# Editing a minibinder against a Streptomyces HK97 gp10 family phage protein

The target is an HK97 gp10 family phage protein from Streptomyces.

Target sequence: MARRRRSGGRRHPRGGARQSGITVTIEGLPELRQRLRELPTELKAACFRALKESAGAVIDGTKGRVKVDTHNLQNGVKARYENNRVRAEIGWWDRDDRYAIWQEFGTRKMPANPSLGPALEEEKRHLPDRIKREIRRELP

Starting binder: MSAEEVEELLELVKKALEKVKEEEEDEEEFAERISPPDPSRDYIRVVLDLLDEDNPVVFLSFFILVLRAIKESQ

This is the structural model for those sequences.
Amino acid sequence: MARRRRSGGRRHPRGGARQSGITVTIEGLPELRQRLRELPTELKAACFRALKESAGAVIDGTKGRVKVDTHNLQNGVKARYENNRVRAEIGWWDRDDRYAIWQEFGTRKMPANPSLGPALEEEKRHLPDRIKREIRRELP
Amino acid sequence: MSAEEVEELLELVKKALEKVKEEEEDEEEFAERISPPDPSRDYIRVVLDLLDEDNPVVFLSFFILVLRAIKESQ
Repeated sequence: MARRRRSGGRRHPRGGARQSGITVTIEGLPELRQRLRELPTELKAACFRALKESAGAVIDGTKGRVKVDTHNLQNGVKARYENNRVRAEIGWWDRDDRYAIWQEFGTRKMPANPSLGPALEEEKRHLPDRIKREIRRELP
Repeated sequence: MSAEEVEELLELVKKALEKVKEEEEDEEEFAERISPPDPSRDYIRVVLDLLDEDNPVVFLSFFILVLRAIKESQ
């Protein structure tokens, strides 16, 4: 279910064939992931700081893009982080903020006023530099 | 980790990334995986997940950034 959102590639999947119907696998990927996870704790902390900085920038960019009269959306946009992962989720969790969907994509009666999407697009340009900067701070 | 080990690993990760991009013709672009809100959801959220097993392009690209930073410090 969740994977449908990642793509419009649901045209006529060959069952798992698209993912499993291409029998090519990337050998060594689990080992590479493990090697990344074995990096010194200081570097992981640096990467997590960069991620938190990115999440903050997305929040700020979202707040700057929502309409002023949508004060609840400005106050409701948040980031949540997952333990043991370099992962952040940014957006709205409150049911009172569900109308953010209509703001982001518009309706028949209301033109779109995207806020979260553009903030993320802008941040994608900065995340690599944030990661480099935080890692450099941990290295001589 | 020695400079030689960093260089060796960097080349391995680069090759893996090229292979993933070459073989993911039916998969979404990198931008879509760290991508805009989906209107089919009951709520709007975006995800930054640098170690996501379902997003090898993101994972490998992140790994390259880390390795390059380490290499530059040596």

Every structure here is computed, and every binding outcome is inferred from those models rather than measured.

1. Is the Glu53Asp/Phe63Asp mutant worth synthesizing for tighter binding? No, it is predicted to bind worse, so the starting binder remains the working design. Originally, the binder's loop residue Glu53 rests against target Arg33, and Phe63, in its third helix, against target Leu32, Arg35 and Leu36. The mutant cannot be placed reliably, so its contacts are unknown. A charge facing leucines is a plausible cost, but the edits are not tested separately.

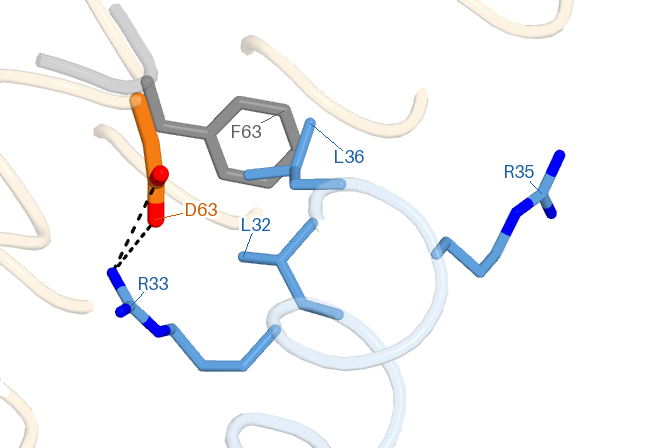
Phe63Asp near target Leu32, Arg33, Arg35 and Leu36, with the old side chain gray, the new one orange and target residues blue. Only one of the repeated predictions is pictured each time, with dashes for its possible hydrogen bonds; the discussion ignores those that don't recur across predictions.

2. Does the Ser35Pro/Leu48Ile mutant hold the target more tightly? In the model, yes, and it becomes the working design. Loop position 35 only grazes target Leu120, before and after. In the binder's strand, Ile48 keeps leucine's contacts with target Leu51 and Ile90 and its backbone hydrogen bond to Ala88, and also reaches Leu120. Elsewhere, binder Glu27 gains a salt bridge to target Lys132. Isoleucine suits strands and proline stiffens loops, so either edit could contribute.

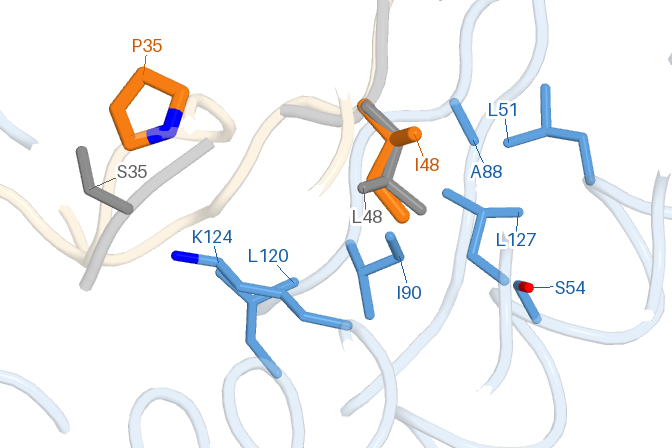
Leu48Ile and Ser35Pro with target Leu51, Ala88, Ile90 and Leu120.

3. Glu23Phe: keep or toss? Keep; predicted binding improves, and the edit joins the working design. Neither side chain at this loop position touches the target steadily, and binder Phe63 loses its contact with target Arg35. The contacts do not explain the gain.

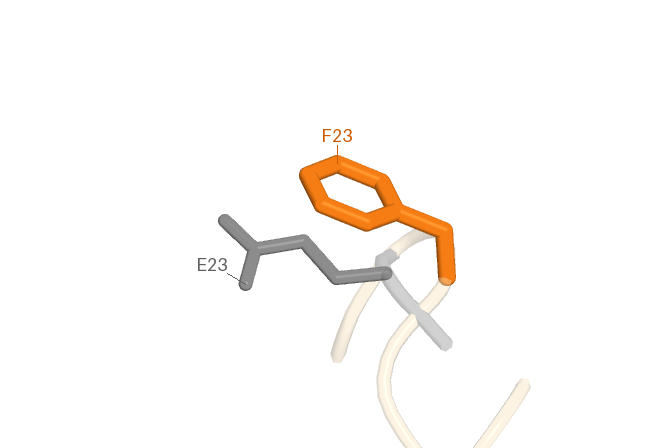
Glu23Phe, with no target residue near enough to draw.

4. Would the binder bind better or worse after Ala31Glu/Phe63Val? Far worse, by prediction. Ala31, in the second helix, sits against target Pro128, whereas glutamate finds no steady partner. Val63 retains target Leu36 but loses Leu32, and the binder shifts. Both edits give up nonpolar contact, and either could be responsible.

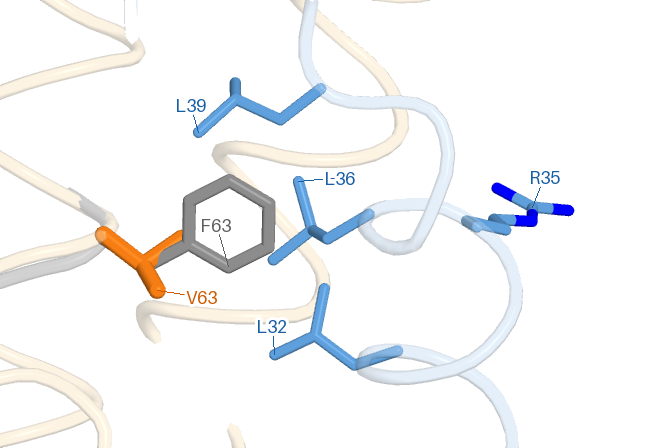
Phe63Val with target Leu32, Arg35, Leu36 and Leu39.

5. Does Ile34Arg hurt binding? Yes, the predicted loss is large. Ile34, in a binder loop, lies against target Leu120 and makes a hydrogen bond involving the backbone with Lys124. Arginine keeps neither, and the binder moves. A long, positive side chain probably fits poorly beside a leucine and a lysine.

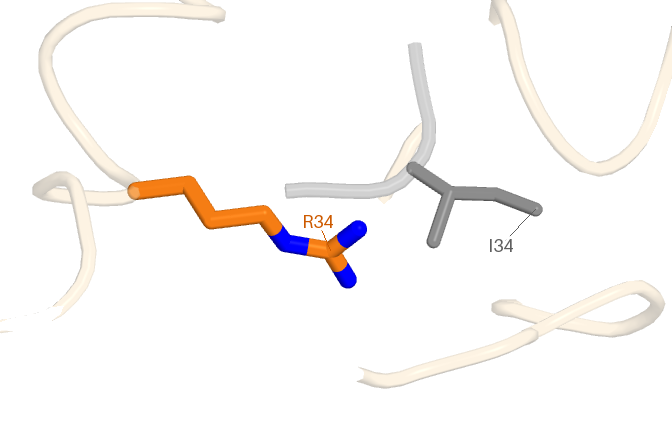
Ile34Arg, with the old binder laid onto the new pose and no target residue near enough to draw.

6. What would you expect from Phe30Met/Phe62His? Expect much weaker binding. Phe30, in the second helix, covers target Leu127, Pro128 and Ile131, while Phe62, in the third, meets target Leu36, Cys47 and Ile131. In the shifted mutant, Met30 lies against target Gln19 and His62 merely brushes Leu127. The two rings appear to fill a shared hydrophobic patch, though their separate contributions are unknown.

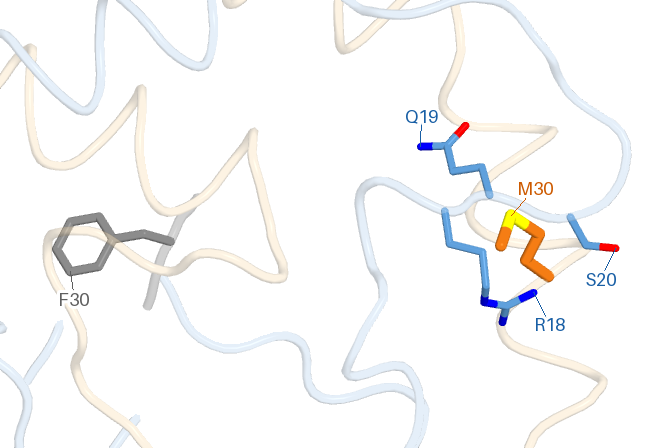
Phe30Met near target Arg18, Gln19 and Ser20, with the old binder laid onto the new pose.

7. Is Phe59Trp/Leu65Ile worth making for a tighter binder? No, it is expected to bind worse. Both third-helix positions keep their target partners: Leu29, Leu32, Arg33 and Leu36 for position 59, and Pro128, Ile131 and Lys132 for position 65. Binder Glu27, however, loses its salt bridge. Tryptophan's bulk or isoleucine's branching may disturb the fit, but the local contacts do not settle it.

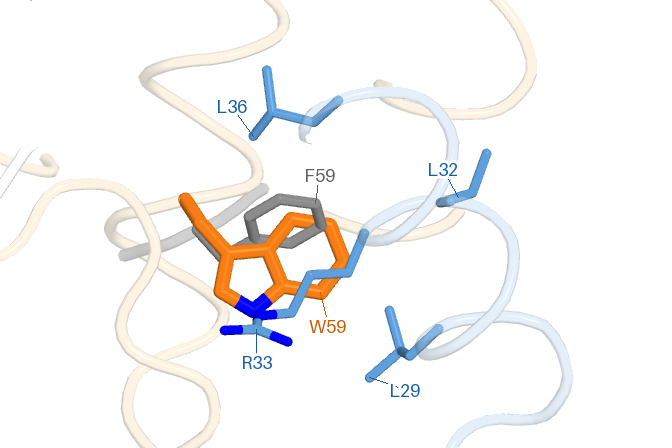
Phe59Trp with target Leu29, Leu32, Arg33 and Leu36.

8. Does Lys19Gln tighten the binder's grip? The prediction says yes, and the edit enters the working design. Lys19, in the first helix, only skims target Val24. Glutamine settles against target Ile26 and Glu27 and hydrogen-bonds to the latter's backbone. Its shorter, neutral amide seems well suited to the exposed backbone of this loop.

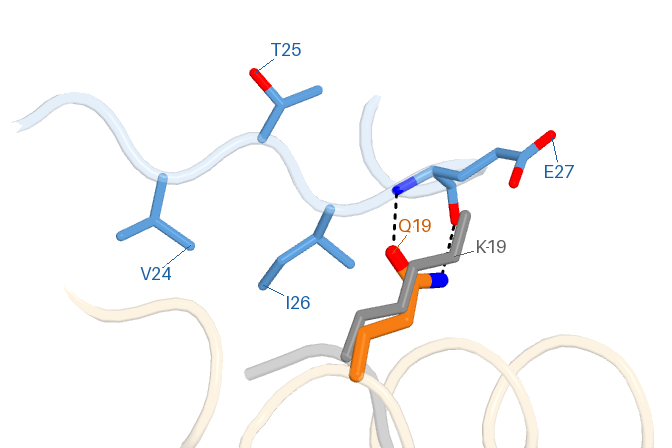
Lys19Gln with target Val24, Thr25, Ile26 and Glu27.

9. Keep or toss Ala31Gly? Toss; modelled binding worsens greatly. Removing alanine's methyl group ends the contact with target Pro128, and the binder's Glu8 and Glu27 lose their salt bridges to target Arg35 and Lys132. Glycine may also loosen the helix. Since glutamate loses Pro128 too, a small, nonpolar, helix-friendly residue seems to fit best.

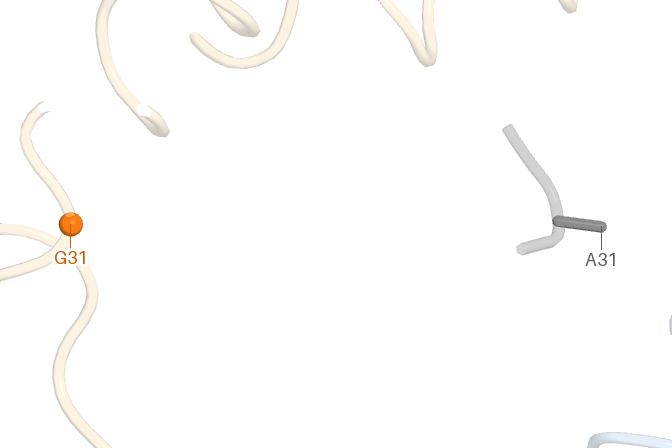
Ala31Gly, with the old binder laid onto the new pose and no target residue near enough to draw.

10. Is binding better or worse after Ser40Asn? Neither; it is predicted to be similar, and serine stays. This loop position has no lasting target contact with either residue, so exchanging small polar side chains probably matters little.

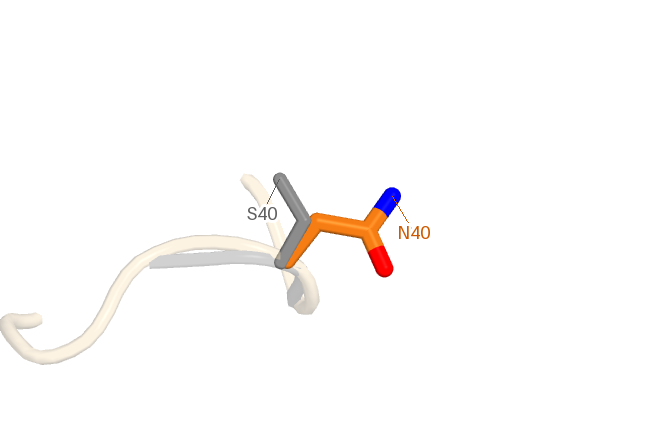
Ser40Asn, with no target residue near enough to draw.

11. Does Phe59Leu harm binding? No, computed binding is essentially unchanged, and the working design keeps phenylalanine. Leucine holds target Arg33 and Leu36 but lets go of Leu29 and Leu32. New contacts elsewhere, including binder Leu51 against target Lys44, may compensate. The aromatic ring itself appears dispensable.

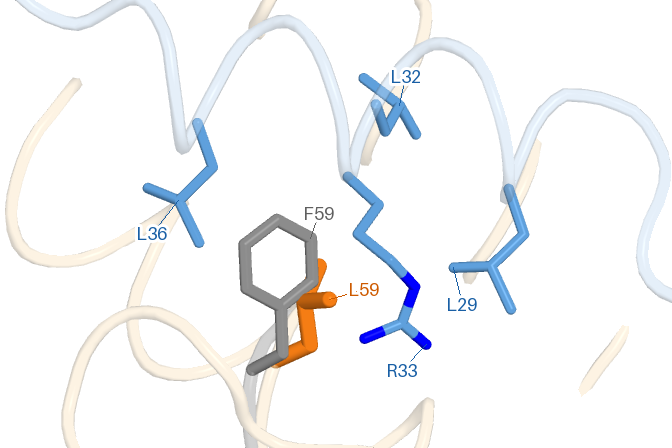
Phe59Leu with target Leu29, Leu32, Arg33 and Leu36.

12. What should you expect from Ile34Val? Expect far weaker binding. Valine is just one carbon smaller, yet it loses the packing against target Leu120 and Lys124 and the hydrogen bond to Lys124, and the binder shifts. Taken with the arginine mutant, this suggests the site needs isoleucine's reach and shape as well as its nonpolar character.

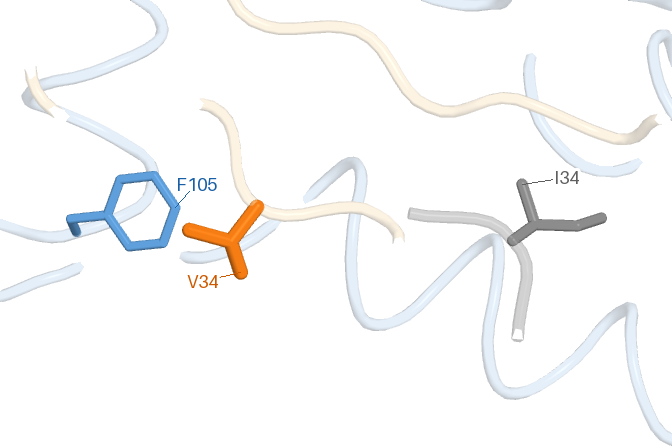
Ile34Val near target Phe105, with the old binder laid onto the new pose.

13. Is Glu5Tyr worth synthesizing to gain affinity? Probably not; predicted binding is about level, so glutamate stays. In the first helix, a salt bridge to target Arg35 becomes a hydrogen bond to the same residue. Either polar partner apparently serves.

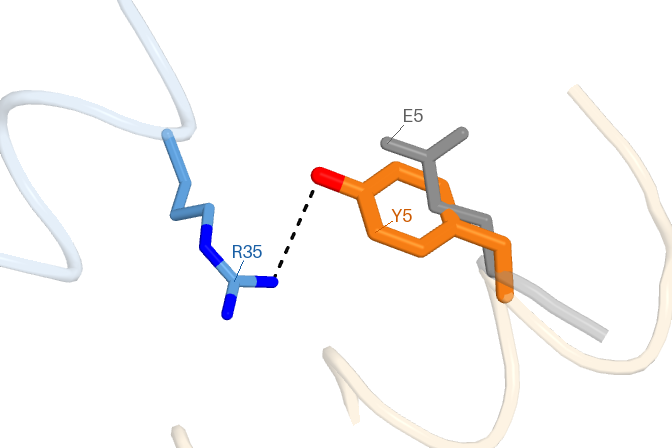
Glu5Tyr with target Arg35.

14. Does the Leu60Ile mutant hold on more tightly? Seemingly not; its modelled grip is similar, and leucine is retained. Leu60, in the third helix, rests on target Leu29, while isoleucine only lightly touches Ile26 and Leu29. This contact may contribute little.

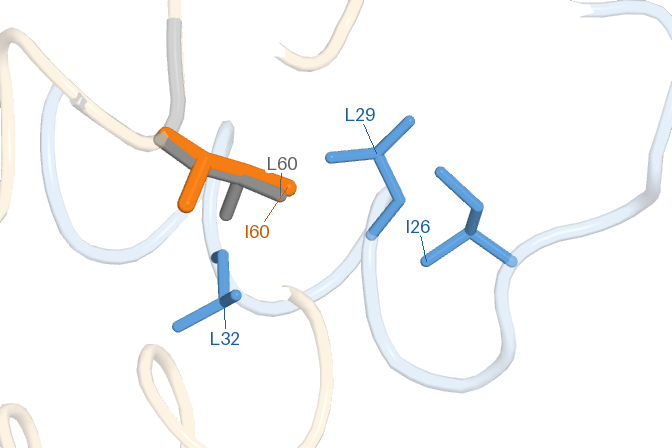
Leu60Ile with target Ile26, Leu29 and Leu32.

15. Asp49Glu: keep or toss? Either would do, as predicted binding is unaffected; the working design stays with aspartate. This strand residue forms a salt bridge with target Arg87, and the longer glutamate also reaches Arg85. The extra bridge brings no evident gain, perhaps because water competes for such charges.

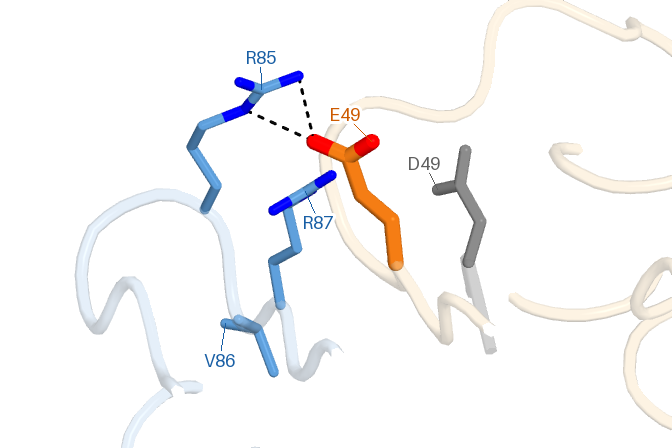
Asp49Glu with target Arg85, Val86 and Arg87.

16. Would Ile44Tyr/Phe59Gln bind better or worse? Worse, according to the model. Just before the binder's strand, Tyr44 keeps isoleucine's contacts with target Trp92, Ala100, Ile101, Glu104 and Phe105, adding Leu116 and a hydrogen bond to Glu104. Gln59 hydrogen-bonds to target Arg33 but loses Leu29 and Leu32, and the binder shifts. Leu59 loses the same two without a predicted penalty, so glutamine's polarity or tyrosine's bulk is a likelier cause.

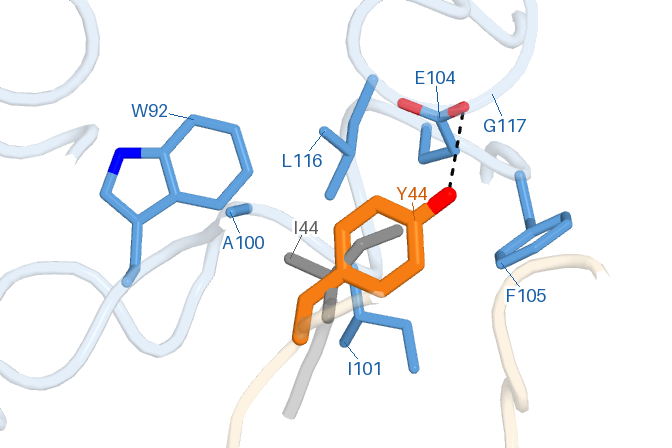
Ile44Tyr with target Trp92, Ala100, Ile101, Glu104, Phe105 and Leu116.

17. Does Tyr43Gly hurt binding? No, it is predicted to change little, and the edit is not carried forward. Tyrosine and glycine alike make only glancing contact with target Ile101, so this loop's ring seems to add little.

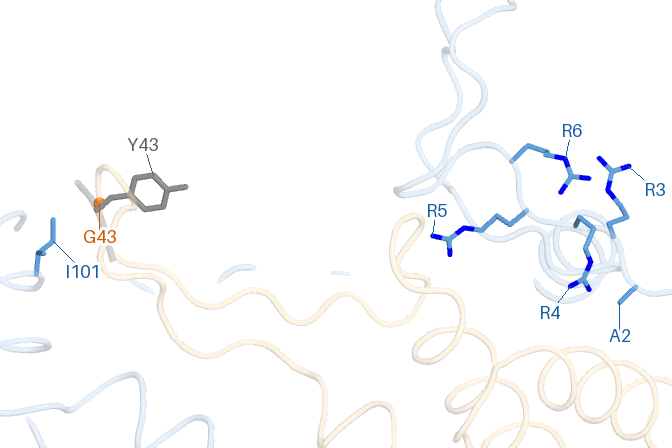
Tyr43Gly with target Ile101 and Arg3 to Arg6.

The best design carries Lys19Gln/Glu23Phe/Ser35Pro/Leu48Ile and is predicted to bind far better than the starting binder, with a confidently modelled interface.

Final binder: MSAEEVEELLELVKKALEQVKEFEEDEEEFAERIPPPDPSRDYIRVVIDLLDEDNPVVFLSFFILVLRAIKESQ

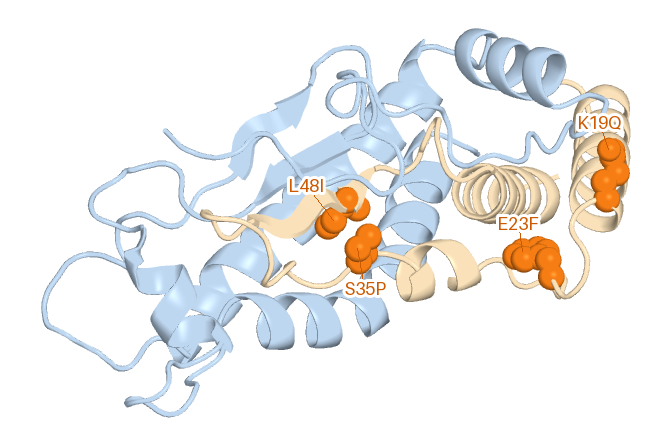
The final complex, with the target pale blue, the binder pale orange and side chains that differ from the start as orange spheres.

The predictions favor a binder that pairs with the target's strand and covers the hydrophobic faces of its helices. Binder Ile44, Val46, Ile48 and Leu50 make backbone hydrogen bonds to target Trp92, Ile90, Ala88 and Val86, with nonpolar side chains packed alongside. The clearest preferences are isoleucine at binder position 34, against target Leu120 and Lys124, and alanine at 31, against target Pro128. Large hydrophobic residues look preferable at binder positions 30, 62 and 63, though that evidence comes from paired edits, while 59 accepts phenylalanine or leucine.

The models also favor glutamine at binder position 19, beside the backbone of target Glu27. Phe23 and the Pro35/Ile48 pair are worth retaining, although the reasons are less clear. Binder positions 5, 40, 43, 49 and 60 tolerate the edits tried. The predictions argue against shrinking or charging positions 31 and 34, putting polar residues in place of the interface phenylalanines, and assuming that an extra salt bridge or hydrogen bond means tighter binding.